# A minibinder against a GntR family regulator

A histidine, able both to stack against rings and to form hydrogen bonds, projects from a helix of the target, a GntR family transcriptional regulator from Alphaproteobacteria. Facing it is an 81-residue helical minibinder. All structures and changes in binding described here come from computation, not experiment.

Target sequence: MEDEQIDRATDTSPRFALDASARMSLRDHVRNQLRMAIISGRFAPEEKLNERAIAEEFGVSTTPLKEAVRQLEVEGLIEILPRRGMVVRFDADYAEEMILARAALESPLAALAAQRADEASRGRMQDIVNRMRDATDRTDIAALIGLNETFHGEIHAAARSRHLARLAAMQQFYDDSARRVIHRNLEESRRAFEEHSGICGAIAAGDADRAAELMGRHVTRSGRLYLAAVFSSKQE

Starting binder: DVKKEFYQRFYKLVEEFDEILDNEGEEDAKEKLKELLDDNKDLLEDLKDYVKENPEDEEIYFILSQFIRMEDYIARYYIYN

The histidine is the target's H29. The binder approaches mainly with its first and third helices, and each trial mutates the current lead, initially the starting design.

## Trial 1: Y7K and E58H

With Y7K and E58H together, predicted binding is weaker. In the first helix, Y7 rests against the target's Q33, E57 and F58; in the third, E58 hydrogen-bonds to the target's S177 and touches R180. The variant cannot be placed reliably, and either mutation could be responsible.

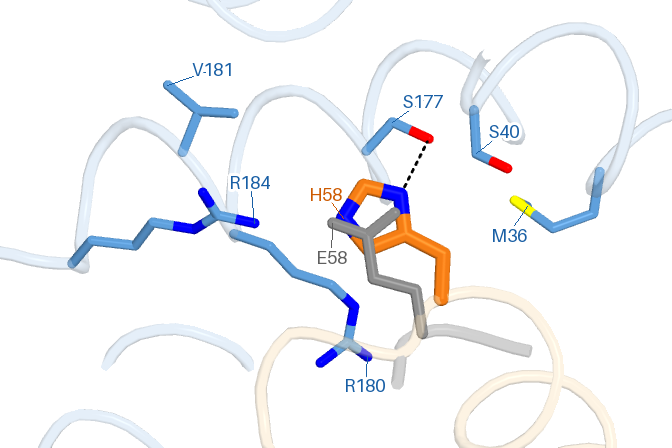
E58H near the target's M36, S177 and R180, with the old side chain gray, the new one orange and target residues blue. Throughout, dashed lines are the polar contacts of just the one model drawn; only those that persist from model to model count as bonds in the text.

## Trial 2: Y77R

Y77R leaves predicted affinity about the same. Near the end of the third helix, the tyrosine lies against the target's F16, whereas arginine finds no lasting partner. The binder shifts and its E58 loses the hydrogen bond to the target's S177, apparently at little cost. The lead keeps tyrosine.

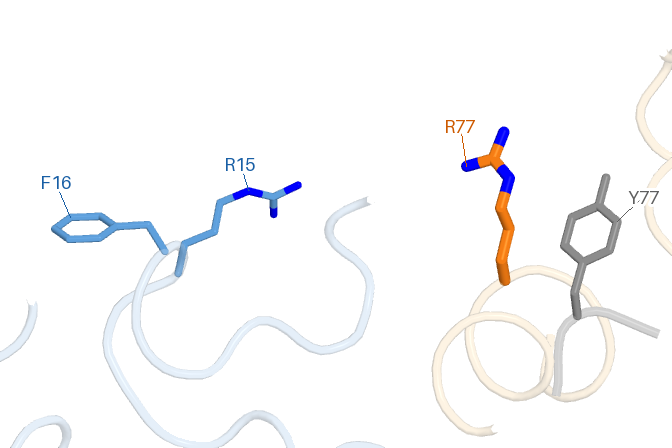
Y77R beside the target's R15 and F16.

## Trial 3: F10H

F10H is predicted to impair binding. The phenylalanine, in the first helix, leans on the target's H29, and the variant's placement is uncertain. A smaller, more polar ring may be a poorer partner for that histidine.

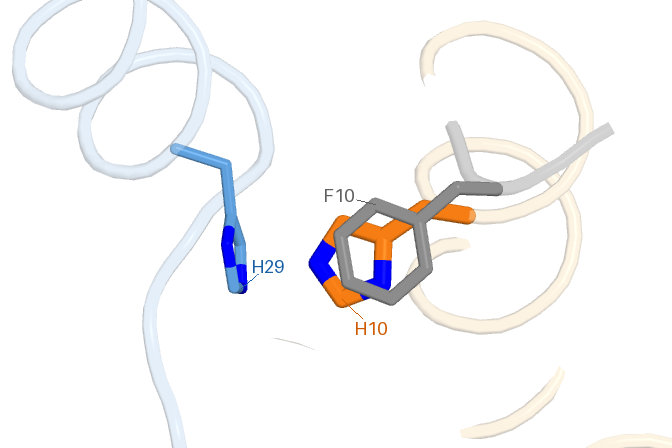
F10H, overlaid on the earlier design's pose, with the target's H29.

## Trial 4: F62N and I63H

Predicted affinity decreases when F62N and I63H are combined. From the third helix, F62 covers the target's N32, Q33 and M36, while I63 grazes Q33. No dependable pose emerges. Replacing two hydrophobic side chains with polar ones plausibly sacrifices packing, but their effects cannot be separated.

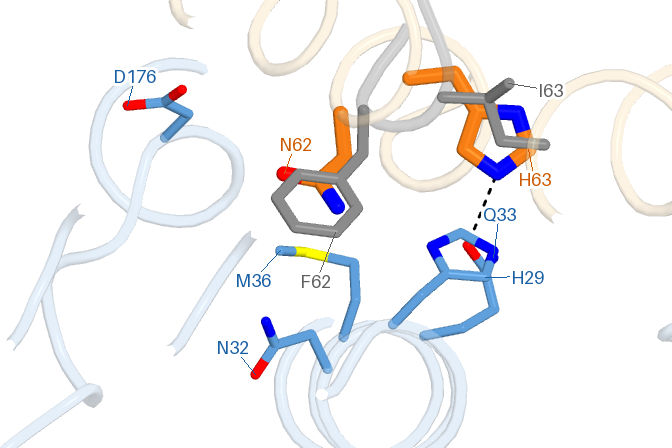
F62N and I63H near the target's N32, Q33 and M36.

## Trial 5: Y11R and E15L

The variant carrying Y11R and E15L is predicted to bind far worse. Y11, in the first helix, occupies a largely hydrophobic patch formed by the target's L26, H29, V30, F58 and V60, and E15 touches L26. The new arrangement is unresolved. Burying arginine's charge there would probably be costly, although E15L may contribute.

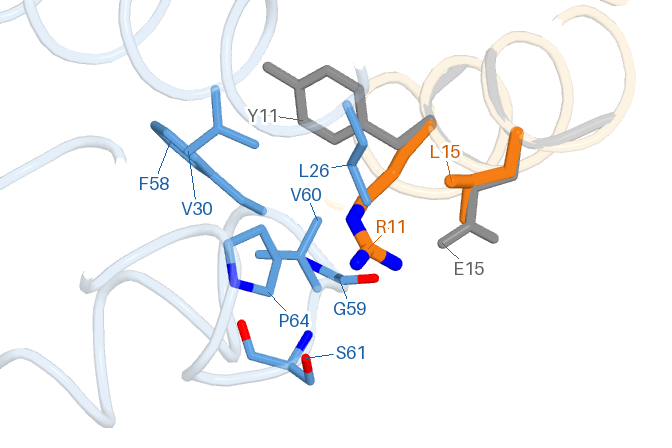
Y11R and E15L, overlaid on the earlier design's pose, near the target's L26, V30, F58 and V60.

## Trial 6: Y11F

Y11F makes predicted binding much stronger. The ring still meets the target's H29, V30, F58 and V60, and now reaches Q33, while contact with L26 fades. Elsewhere, the binder's I63 settles against Q33, and its E58 lets go of the target's S177 and R180.

The mutation removes only a hydroxyl, which has no modelled hydrogen bond to the target. Phenylalanine probably fills the patch without the cost of stripping water from that polar group. This variant becomes the current lead.

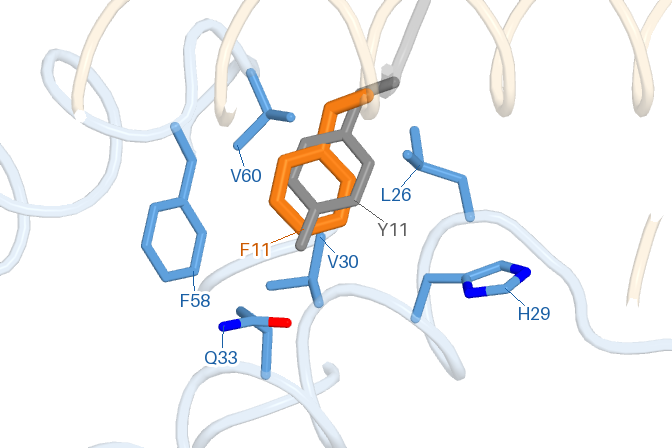
Y11F among the target's L26, H29, V30, Q33, F58 and V60.

## Trial 7: K3R

Predicted binding is essentially unchanged by K3R. The lysine, at the start of the first helix, has no persistent target contact, and arginine only brushes the target's R42 and E57. The position appears peripheral, and lysine stays.

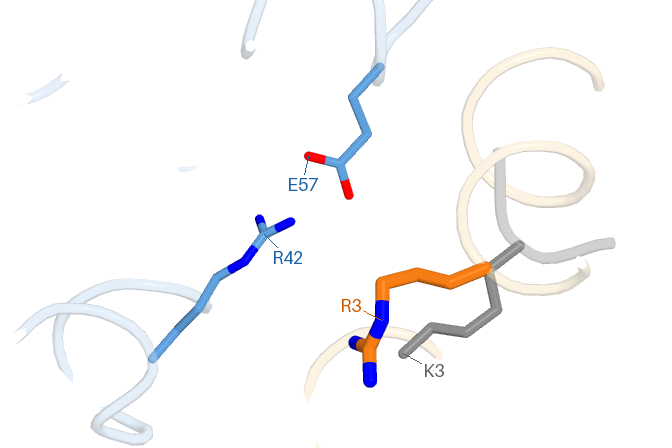
K3R near the target's R42 and E57.

## Trial 8: E58V and I63L

Together, E58V and I63L are predicted to improve binding. In the current lead, E58 forms a salt bridge with the target's R184; valine instead nestles against M36, S40 and R180. Leucine preserves the contact of I63 with the target's Q33. Nearby, the binder's Q66 gains hydrogen bonds to the side chain and backbone of H29, while its Y7 loses one to Q33.

The third helix may sit more favorably, but neither mutation can take the credit alone. Both are carried forward.

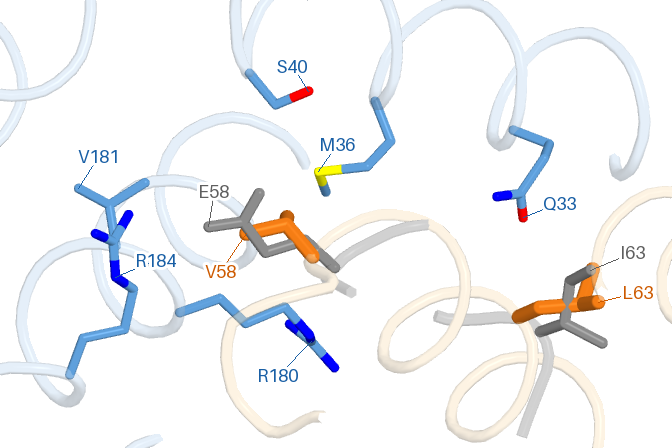
E58V and I63L with the target's Q33, M36, S40, R180 and R184.

## Trial 9: V58S

V58S has little effect on predicted affinity. Serine only skims the target's M36, S40, S177 and R180, while the binder's Y7 regains its hydrogen bond to Q33. Since a small polar residue does about as well, valine's hydrophobic contacts seem dispensable. The lead retains V58.

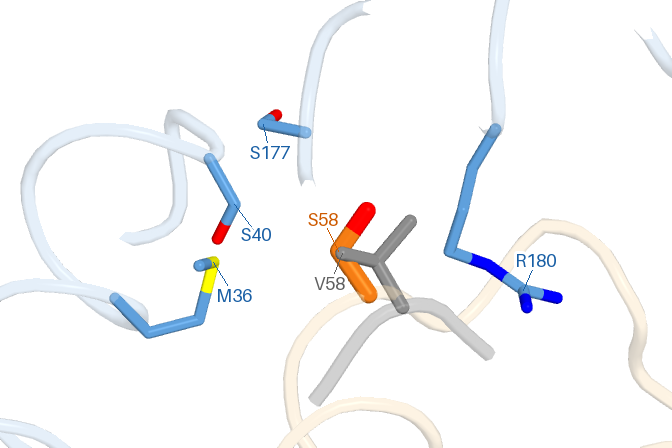
V58S near the target's M36, S40, S177 and R180.

## Trial 10: R69K

With R69K, predicted binding holds steady. This third-helix arginine forms salt bridges with the target's E149 and D176, whereas lysine just reaches E149. The bridges may add little, or the retained positive charge may suffice. Arginine remains.

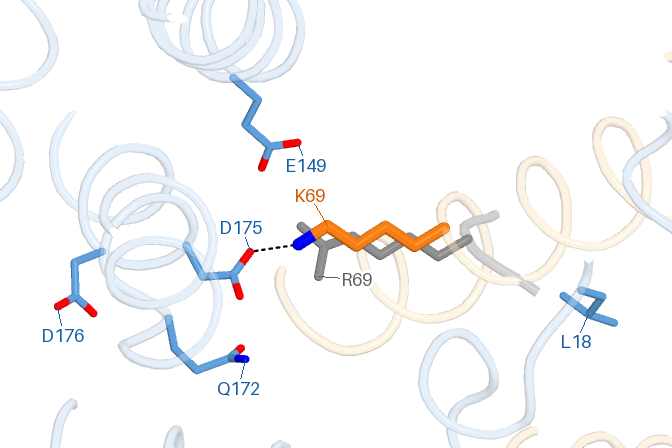
R69K facing the target's E149 and D176.

## Trial 11: F10N

Predicted affinity decreases sharply with F10N. Asparagine still touches the target's H29 and even hydrogen-bonds to it, but the binder shifts. Despite new contacts elsewhere, its V14 leaves the target's L26, and its D18 loses a salt bridge to R23 and a hydrogen bond to the L26 backbone.

Taken with F10H, this suggests that a large nonpolar ring here helps seat the first helix in a way that a hydrogen bond does not.

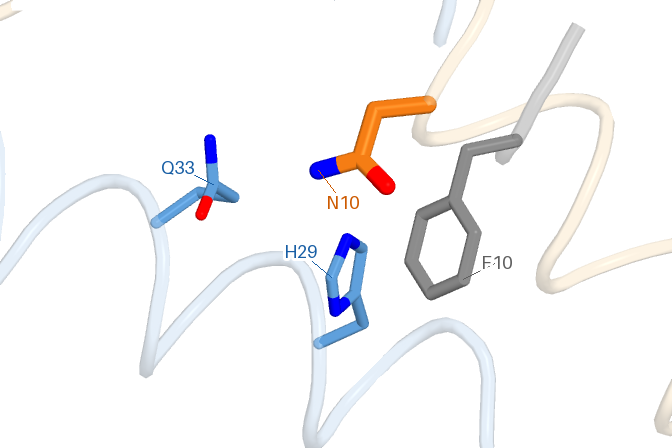
F10N beside the target's H29 and Q33.

## Trial 12: Y61D

Y61D is predicted to bind better. The tyrosine, in the third helix, lies against the target's A142, I145 and R180 and hydrogen-bonds to the A142 backbone. Aspartate trades these interactions for salt bridges with R180 and R184, and the binder's Y77 gains contact with the target's L18.

A compact carboxylate that engages two arginines probably suits this positively charged spot better than a ring does. Y61D joins the current lead.

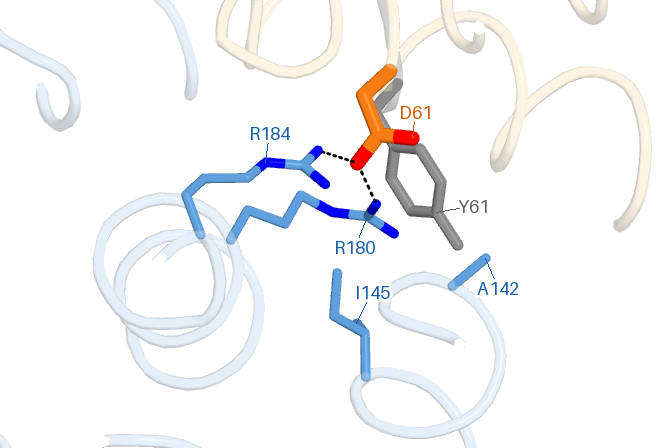
Y61D with the target's A142, I145, R180 and R184.

## Trial 13: L21D

L21D produces no clear change in predicted affinity. Leucine, late in the first helix, touches the target's R23; aspartate keeps that contact and adds a salt bridge. However, the binder's Q66 loses hydrogen bonds to the target's H29 and Q33. This may offset any gain, or R23 may already be well served by the binder's D18 and D22. Leucine is kept.

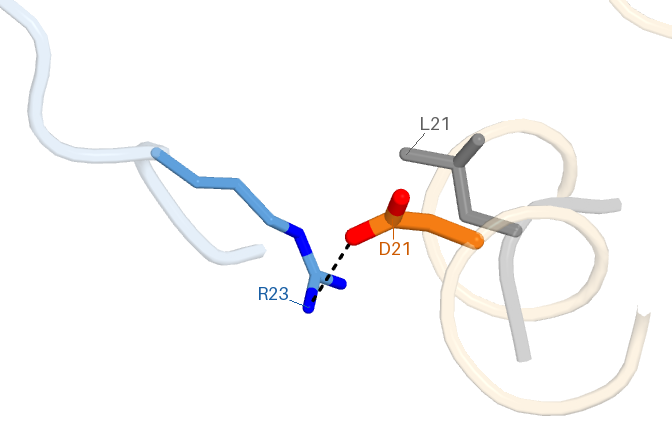
L21D beside the target's R23.

## Trial 14: F11L and L21F

Combining F11L with L21F makes predicted binding much weaker. In the current lead, F11 spans the target's L26, H29, V30, Q33, F58 and V60, while L21 meets R23. The variant has no trustworthy pose. Leucine may underfill the hydrophobic patch, although the bulkier residue at position 21 could also interfere.

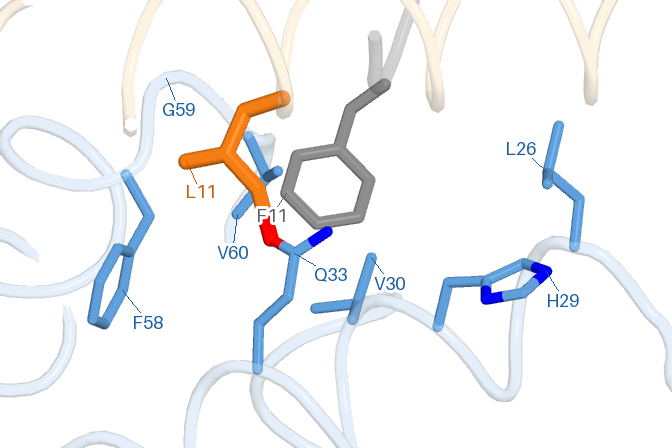
F11L among the target's L26, H29, V30, Q33, F58 and V60.

## Trial 15: Y73R

Predicted binding is comparable after Y73R. The third-helix tyrosine rests on the target's R23, whereas arginine makes only glancing contact with A22, M24 and H29. A ring seems optional here, and the lead is unchanged.

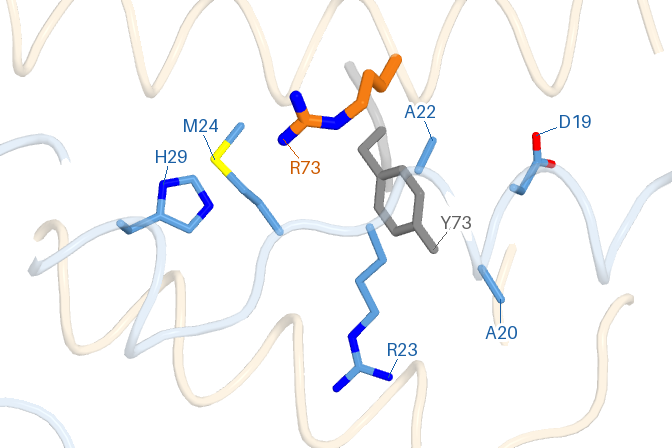
Y73R near the target's A22, R23, M24 and H29.

## Trial 16: Q66N

Q66N neither clearly increases nor decreases predicted affinity. From the third helix, glutamine hydrogen-bonds to the target's H29 and Q33; the shorter asparagine simply touches H29. The binder's Y7 gains a hydrogen bond to Q33, which may partly compensate. Glutamine stays.

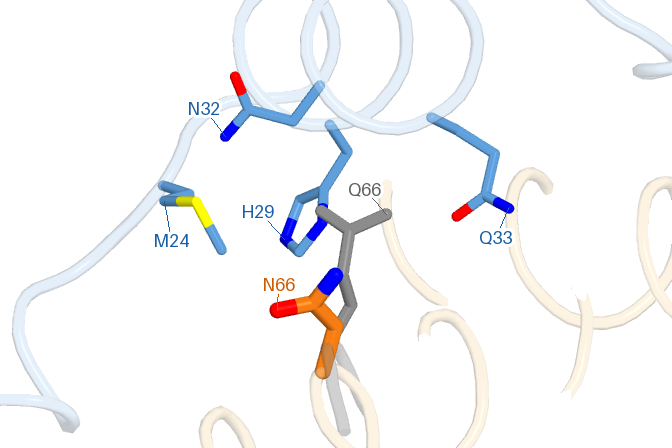
Q66N beside the target's H29, N32 and Q33.

## The resulting design

The best design carries Y11F, E58V, Y61D and I63L. It is predicted to bind far better than the starting binder, with a confidently modelled interface.

Final binder: DVKKEFYQRFFKLVEEFDEILDNEGEEDAKEKLKELLDDNKDLLEDLKDYVKENPEDVEIDFLLSQFIRMEDYIARYYIYN

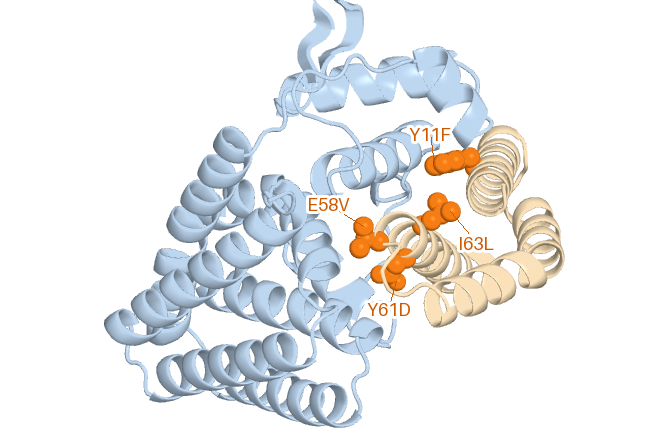
The final complex, with the target pale blue, the binder pale orange and the side chains that differ from the start as orange spheres.

## What this target wants from a binder

The predictions favor phenylalanine at binder positions 10 and 11, one against the target's H29 and the other in the hydrophobic patch around V30, F58 and V60. They also favor aspartate at position 61, facing the target's R180 and R184. Valine at 58 and leucine at 63 are favored as a pair, though serine serves about equally at 58. Y7 and F62 flank the target's Q33 and seem worth preserving, on the evidence of double mutations only.

The predictions argue against polar replacements at position 10 and a hydroxyl on the ring at 11. Arginine or leucine at 11, and polar residues at 62 and 63, are also suspect, with the same caveat about double mutations. Positions 3, 21, 66, 69, 73 and 77 each tolerate the single substitution tried. An added salt bridge or hydrogen bond does not reliably increase predicted affinity, and should not come at the expense of the two central rings.